Engineer: The target is a fimbrial assembly protein from Gammaproteobacteria: MRTLFTTLLAFTFMDPVLAGVEVGGTRLIYDAGRRESSLPLKNPEKDVAYLIQSWLDQGEDETSSAIPFIVTPPLFRLDPGQENLLRVVNTGEVPQDRESLYWLNVKSIAATHDQPNQLQISVRTRIKMIYRPISLRASAAEAYRQLTVTRTGDRLTFTNPTPHFISFFDVYLDGQAQAEPAMVAPFGTFSLKVPPNSPGRVSWRAINDYGGRTEEVCR

The starting design is a 63-residue minibinder: SVDELVRELKVENNKITVTVRIAFDGKGRLIADVTIIYDDTRDLKKAVEDFVEEVVEEFLALQ

Predicted complex (target, then binder):
């Protein structure tokens, strides 16, 4: 009785606006051969408008210089059933010998409601934006195959000899999924703690440009 | 009573992180700030909605 009553009351306070604004991707590849890259946004709601804020950052390193991109529009209203595009435009110099990483933020705030006990939900979606120089376009899809793997003691170390970011979908050692798969920066390394004396096979898949997974690589 | 509740759901070996911060504001509105960090295309809409509902229910039960 109390659990059902509490659940019903919470559902009454929580309008289905939890669905919010649909962000049209989990990453954005900025192809340097184009004037801009775009991200579609959709408001699938029937009766709720959203205020949309958008911006870029460089992750936890906030000491970086000015970000050489503009996101437009930076602030706008998205009415019920409306679709719009965020556009990212390069405005400054970006390294051309390797990929660069930024984070695209999309915050939606429901246009509501000075009523007590009204639930107001804001959602911030944060996705990778990878700038890819034209010269690196052809090599990007297969770069994940070039990772090398070294085992020392209780560590498994991946070395990325490529100018591409490689995001792991998964990593396996001896058929067991490893915790904390991450991303390996261009020319960088990434290490996992593994059980000592693990001589077994290592395999991995990466996340491709479309947010899918690649074929598995075994070592 | 509790002034603010923060809860975090990590999915797929931390490739998707959902953080919910919930509190009443100075006008008596219930504010839920949800941050979603994506690194995967899987449809997690239902899981996110269920998680937010769970956090709201927990916060209200603590009042």
């Amino acid at each position: 009785m109390r659990t059902l009553f509490t659940t019903l009351l919470a559902f009454t306070f929580m309008d289905p606006v939890l669905a919010g604004v649909e962000v049209g991707g989990t990453r954005l590849i900025y192809d340097a051969g184009r004037r801009e890259s775009s991200l579609p946004l959709k408001n699938p709601e029937k009766d709720v408008a959203y205020l949309i804020q958008s911006w870029l950052d460089q992750g936890e390193d906030e000491t970086s210089s000015a970000i050489p991109f503009i996101v437009t529009p930076p602030l706008f209203r998205l009415d019920p059933g409306q679709e719009n595009l965020l556009r990212v435009v390069n405005t400054g110099e970006v390294p051309q010998d390797r990929e660069s990483l930024y984070w695209l933020n999309v915050k939606s705030i429901a246009a509501t409601h000075d009523q007590p006990n009204q639930l107001q939900i804001s959602v911030r979606t944060r996705i990778k934006m990878i700038y890819r120089p034209i010269s690196l376009r052809a090599s990007a899809a297969e770069a994940y195959r070039q990772l090398t793997v070294t085992r020392t003691g209780d560590r498994l170390t991946f070395t990325n000899p490529t100018p591409h970011f490689i995001s792991f979908f998964d990593v396996y050692l001896d058929g067991q999924a490893q915790a904390e798969p991450a991303m390996v920066a261009p020319f960088g390394t990434f290490s996992l703690k593994v059980p000592p004396n693990s001589p077994g096979r290592v395999s991995w898949r990466a996340i491709n440009d479309y947010g899918g997974r690649t074929e598995e690589v075994c070592r | 009573s509790v002034d603010e509740l923060v809860r975090e759901l990590k999915v797929e070996n931390n490739k998707i992180t959902v953080t919910v911060r919930i509190a009443f504001d100075g006008k008596g509105r219930l504010i839920a700030d949800v941050t979603i960090i994506y690194d995967d295309t899987r449809d997690l809409k239902k899981a996110v909605e269920d998680f937010v509902e769970e956090v709201v229910e927990e916060f209200l039960a603590l009042q």

Where does it sit?

Analyst: Its third strand pairs, backbone to backbone, with target Gln118 through Arg126. At either end, binder Arg29 forms a salt bridge with target Asp114, and binder Asp39 with target Arg27 and Lys128. The binder's helix rests against target Leu18. All structures and binding effects here are computed estimates that experiments would have to confirm.

Engineer: With that design as the parent, what about arginine 29 to tyrosine, aspartate 33 to phenylalanine and threonine 35 to lysine?

Analyst: This variant scores far below the parent. The original residues contact target Asp114, Ser122 and Arg124, respectively. The variant cannot be placed reliably, and no single mutation can be blamed.

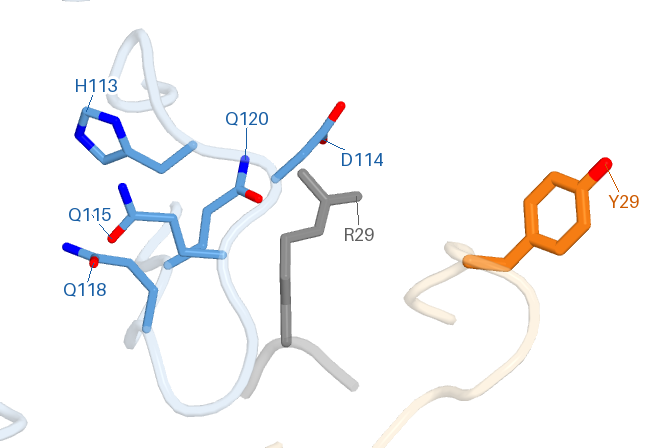
Arginine 29 to tyrosine, overlaid on the parent's pose near target Asp114, with the old side chain gray, the new orange and target residues blue. Throughout, dashed lines are the polar contacts of just the one model drawn; the text follows the consensus of the predictions, so the two can differ.

Engineer: And lysine 10 to arginine?

Analyst: It scores level with the parent, which stays. Neither side chain on this first strand holds a steady target contact.

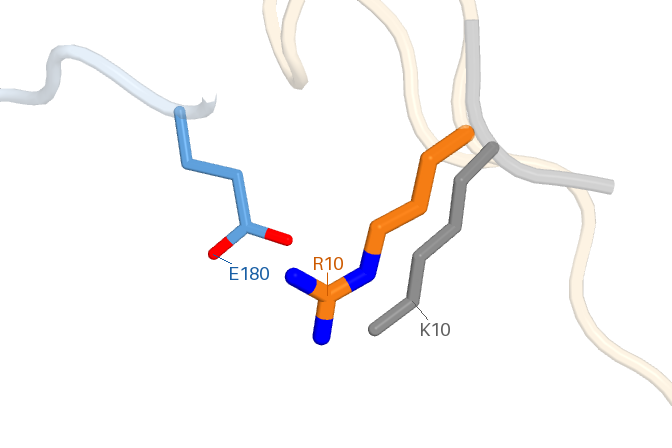
Lysine 10 to arginine, near target Glu180.

Engineer: What does glutamate 57 to glutamine do?

Analyst: Predicted binding hardly changes, so it is not kept. This helix position makes no lasting contact, charged or neutral.

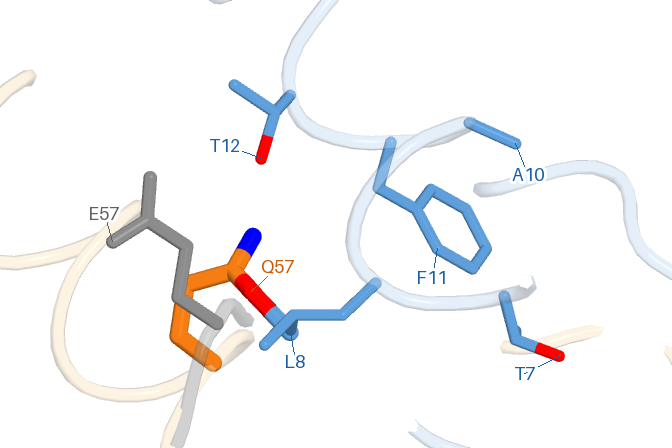
Glutamate 57 to glutamine, near target Leu8 and Phe11.

Engineer: How about lysine 27 to glutamine, isoleucine 36 to valine and glutamate 49 to tyrosine?

Analyst: The calculation is indifferent, and the parent stands. Binder Val36 loses packing against target Val123 but keeps the backbone pairing, while Gln27 gives up a marginal contact. Binder Tyr49 still meets target Leu18 and adds a hydrogen bond to the target's Ala19 backbone, so gains and losses may cancel.

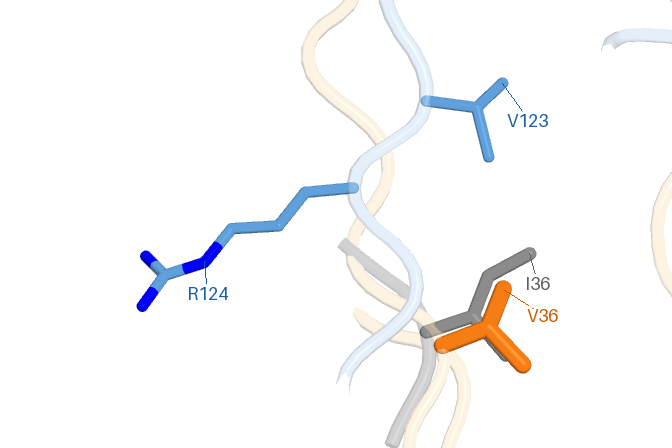
Isoleucine 36 to valine, beside target Val123 and Arg124.

Engineer: Leucine 9 to serine, lysine 15 to arginine and threonine 35 to serine?

Analyst: Together they are predicted to weaken binding greatly. In the parent, Lys15 lies against target Phe169 and Thr35 against target Arg124; the variant has no dependable placement. Binder Leu9 has no steady target contact but might support the fold.

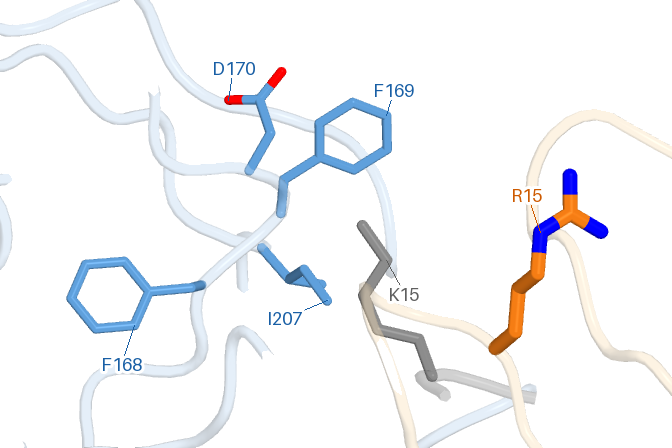
Lysine 15 to arginine, overlaid on the parent's pose near target Phe169 and Ile207.

Engineer: What about arginine 42 to glutamine?

Analyst: That is expected to hurt. This loop arginine only grazes target Phe169, and glutamine loses that touch. The cost may be indirect: binder Ile36 loses its packing with target Val123, and binder Tyr38 its backbone bond to target Arg126.

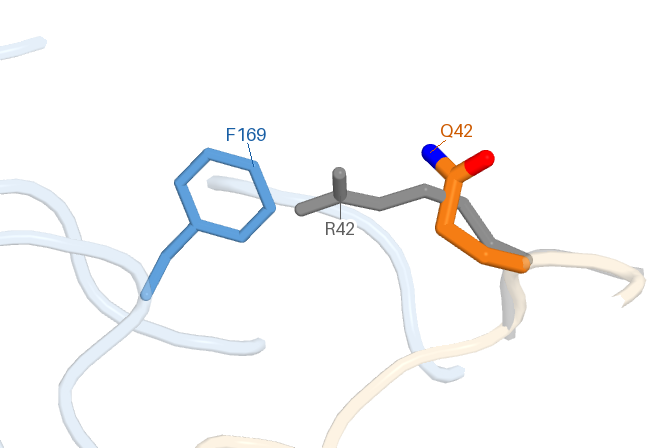
Arginine 42 to glutamine, near target Phe169.

Engineer: And arginine 29 to lysine?

Analyst: It scores about the same and is not adopted. Lysine preserves the loop's salt bridge to target Asp114 and also touches Gln120, suggesting either positive side chain serves.

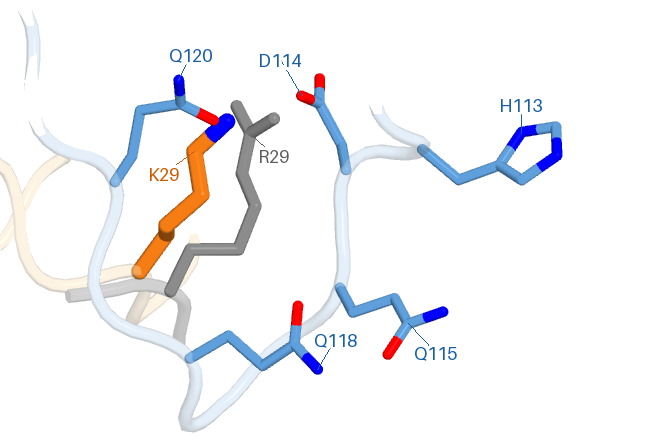
Arginine 29 to lysine, near target Asp114 and Gln120.

Engineer: Glutamate 53 to glutamine?

Analyst: No real effect is expected, so the parent remains. This helix position brushes target Phe11 before and Phe13 after.

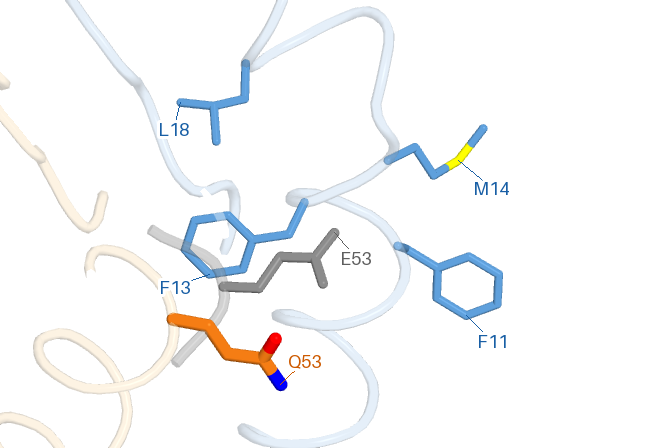
Glutamate 53 to glutamine, near target Phe11 and Phe13.

Engineer: How do glycine 28 to alanine, isoleucine 36 to tyrosine and tyrosine 38 to phenylalanine fare?

Analyst: They are strongly disfavored by the calculation. The parent's Ile36 rests on target Val123 and its Tyr38 on target Thr26 and Thr125, while its Gly28 has no steady contact. Tyrosine at 36 might crowd the paired strands, but without a trustworthy pose the cause stays open.

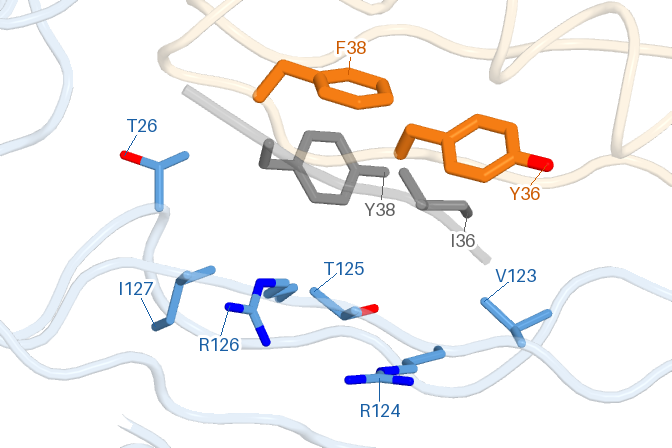
Isoleucine 36 to tyrosine and tyrosine 38 to phenylalanine, near target Thr26, Val123 and Thr125.

Engineer: What happens with asparagine 13 to phenylalanine?

Analyst: It is predicted to weaken binding. The loop asparagine hydrogen-bonds to the backbone of target Gln178 and touches Pro181. Phenylalanine cannot make that bond and finds no steady partner. The pose shifts, and the binder loses contacts from Asp39 to target Ile207 and from Glu49 to target Leu18.

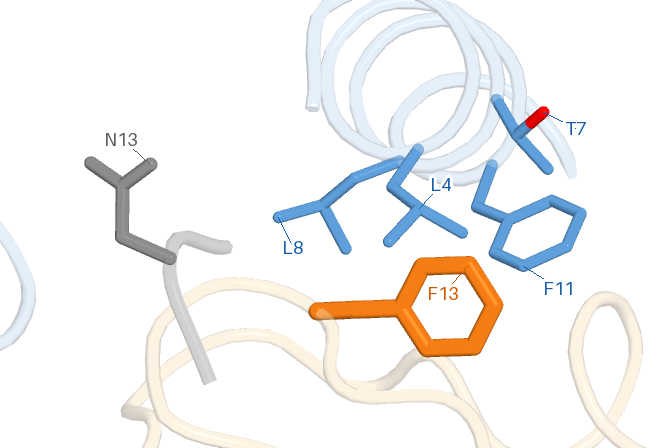
Asparagine 13 to phenylalanine, with the parent overlaid on the new pose near target Leu4, Leu8 and Phe11.

Engineer: And tyrosine 38 to lysine?

Analyst: This variant scores above the parent and replaces it. Like tyrosine, lysine lies against target Thr26 and Thr125 and keeps the backbone bond to Arg126. Its long hydrocarbon stem apparently substitutes for the ring, though these contacts don't explain the gain.

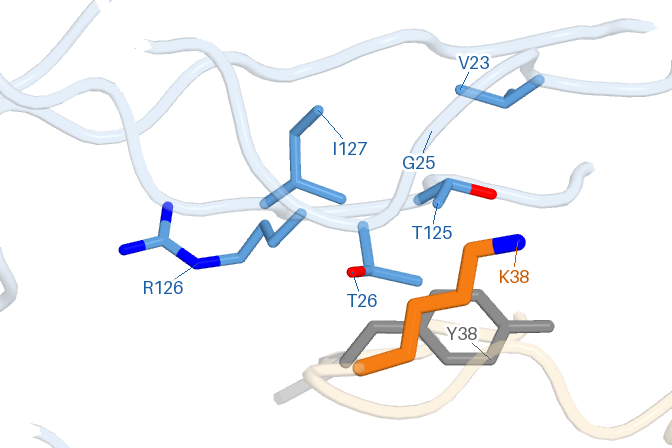
Tyrosine 38 to lysine, beside target Thr26, Thr125 and Arg126.

Engineer: What about arginine 29 to tyrosine, lysine 38 to tryptophan and aspartate 39 to isoleucine?

Analyst: The combination is expected to hurt badly. Both aromatic residues add packing, with binder Trp38 reaching target Val23, but isoleucine erases the salt bridges to target Arg27 and Lys128. Leaving those charges unpartnered may outweigh the packing, although that mutation is never tested alone.

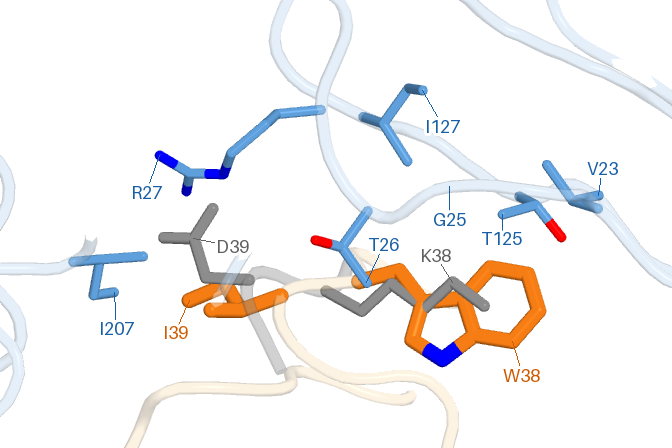
Lysine 38 to tryptophan and aspartate 39 to isoleucine, near target Val23, Arg27 and Ile207.

Engineer: Lysine 15 to arginine, valine 34 to methionine and lysine 38 to arginine?

Analyst: That set scores below the parent. Binder Arg15 still meets target Phe169 and Ile207, and binder Met34 target Val123. Binder Arg38 keeps target Thr26 but loses Thr125. The larger side chains may fit less well, but the contacts offer no clear cause.

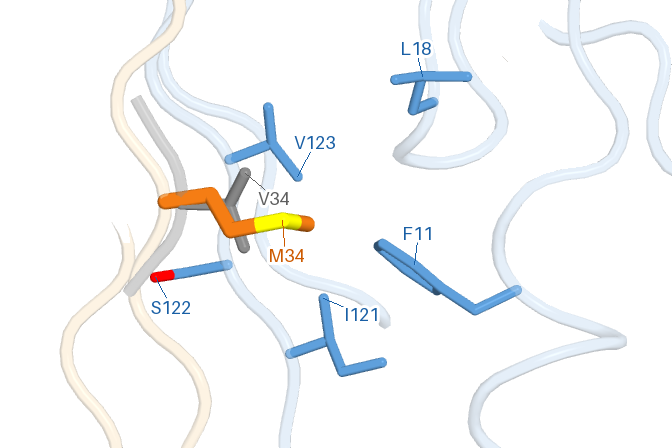
Valine 34 to methionine, near target Leu18, Ile121 and Val123.

Engineer: How about aspartate 33 to asparagine, isoleucine 37 to glutamate and glutamate 53 to lysine?

Analyst: They are predicted to strengthen binding, and all carry forward. Binder Asn33 retains the hydrogen bond to target Ser122. Binder Glu37 keeps isoleucine's packing against target Trp103 and Arg126 while adding a salt bridge to that arginine. On the helix, previously unengaged position 53 now touches target Phe11 and pairs with Asp15. Better charge matching is plausible, but the credit belongs to the set.

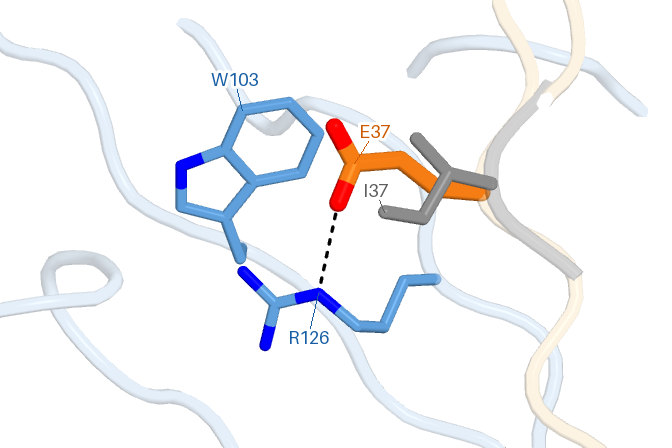
Isoleucine 37 to glutamate, beside target Trp103 and Arg126.

Engineer: And glutamate 4 to lysine?

Analyst: The calculation has no preference, so glutamate stays. Neither residue in this loop steadily engages the target.

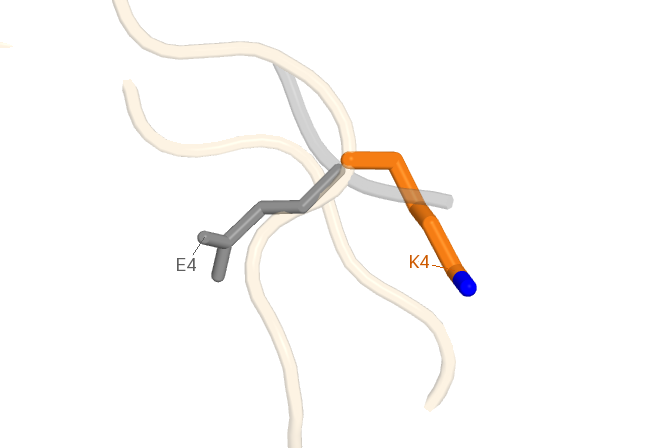
Glutamate 4 to lysine, with no target residue close enough to draw.

Engineer: What do leucine 9 to lysine, lysine 10 to arginine and isoleucine 22 to proline do?

Analyst: This variant is favored by the calculation and becomes the parent. Positions 9 and 22 have no steady target contact before or after, and position 10 trades a salt bridge with target Glu180 for a glancing touch on Pro181. Binder Asn13 gains packing against target Phe169 and Ile207 as binder Lys15 loses contacts. A local rearrangement may contribute, but the mutated residues' own contacts don't explain the result.

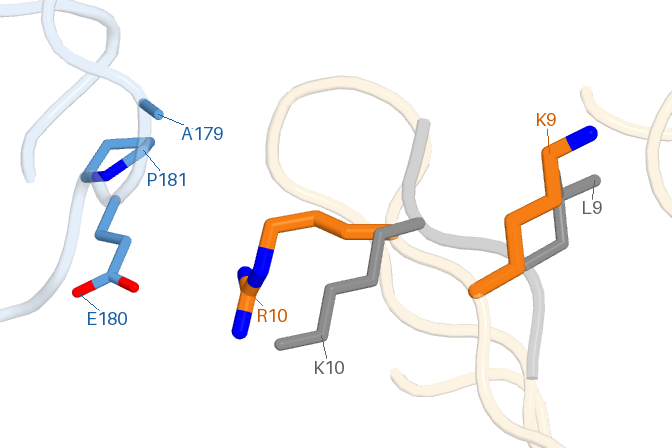
Lysine 10 to arginine and leucine 9 to lysine, near target Glu180 and Pro181.

Engineer: Which design is best overall?

Analyst: That latest parent, which carries Lys9, Arg10, Pro22, Asn33, Glu37, Lys38 and Lys53: SVDELVREKRVENNKITVTVRPAFDGKGRLIANVTIEKDDTRDLKKAVEDFVKEVVEEFLALQ

It scores far above the starting design, and its interface is predicted with confidence.

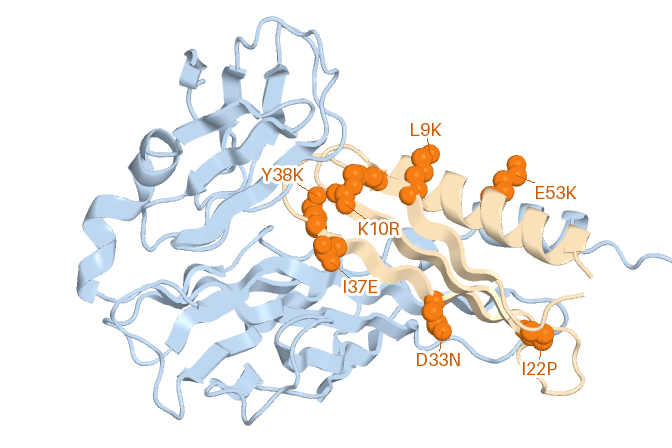
The final complex, with the target pale blue, the binder pale orange and side chains that differ from the start as orange spheres.

Engineer: So what does this target want from a binder?

Analyst: The predictions favor a strand, binder positions 30 to 38, paired along target Gln120 to Arg126. It offers modest aliphatic side chains at 34 and 36 beside target Val123, a hydrogen-bonding group at 33 for target Ser122, and lysine at 38 against target Thr26.

The favored designs also match charges: positive at 29 for target Asp114, glutamate at 37 for target Arg126, and aspartate at 39 for target Arg27 and Lys128. Around that strand, binder Asn13 bonds to the backbone of target Phe169, while helix residues Val48, Glu49, Lys53, Val56 and Leu60 cover the target's hydrophobic Leu18, Phe13, Leu119 and Phe5.

The predictions disfavor phenylalanine at binder position 13 and glutamine at 42. With less certainty, because these mutations come in groups, they also argue against bulky replacements at 33, 34 and 36, and against trading the charge at 39 for hydrophobic packing.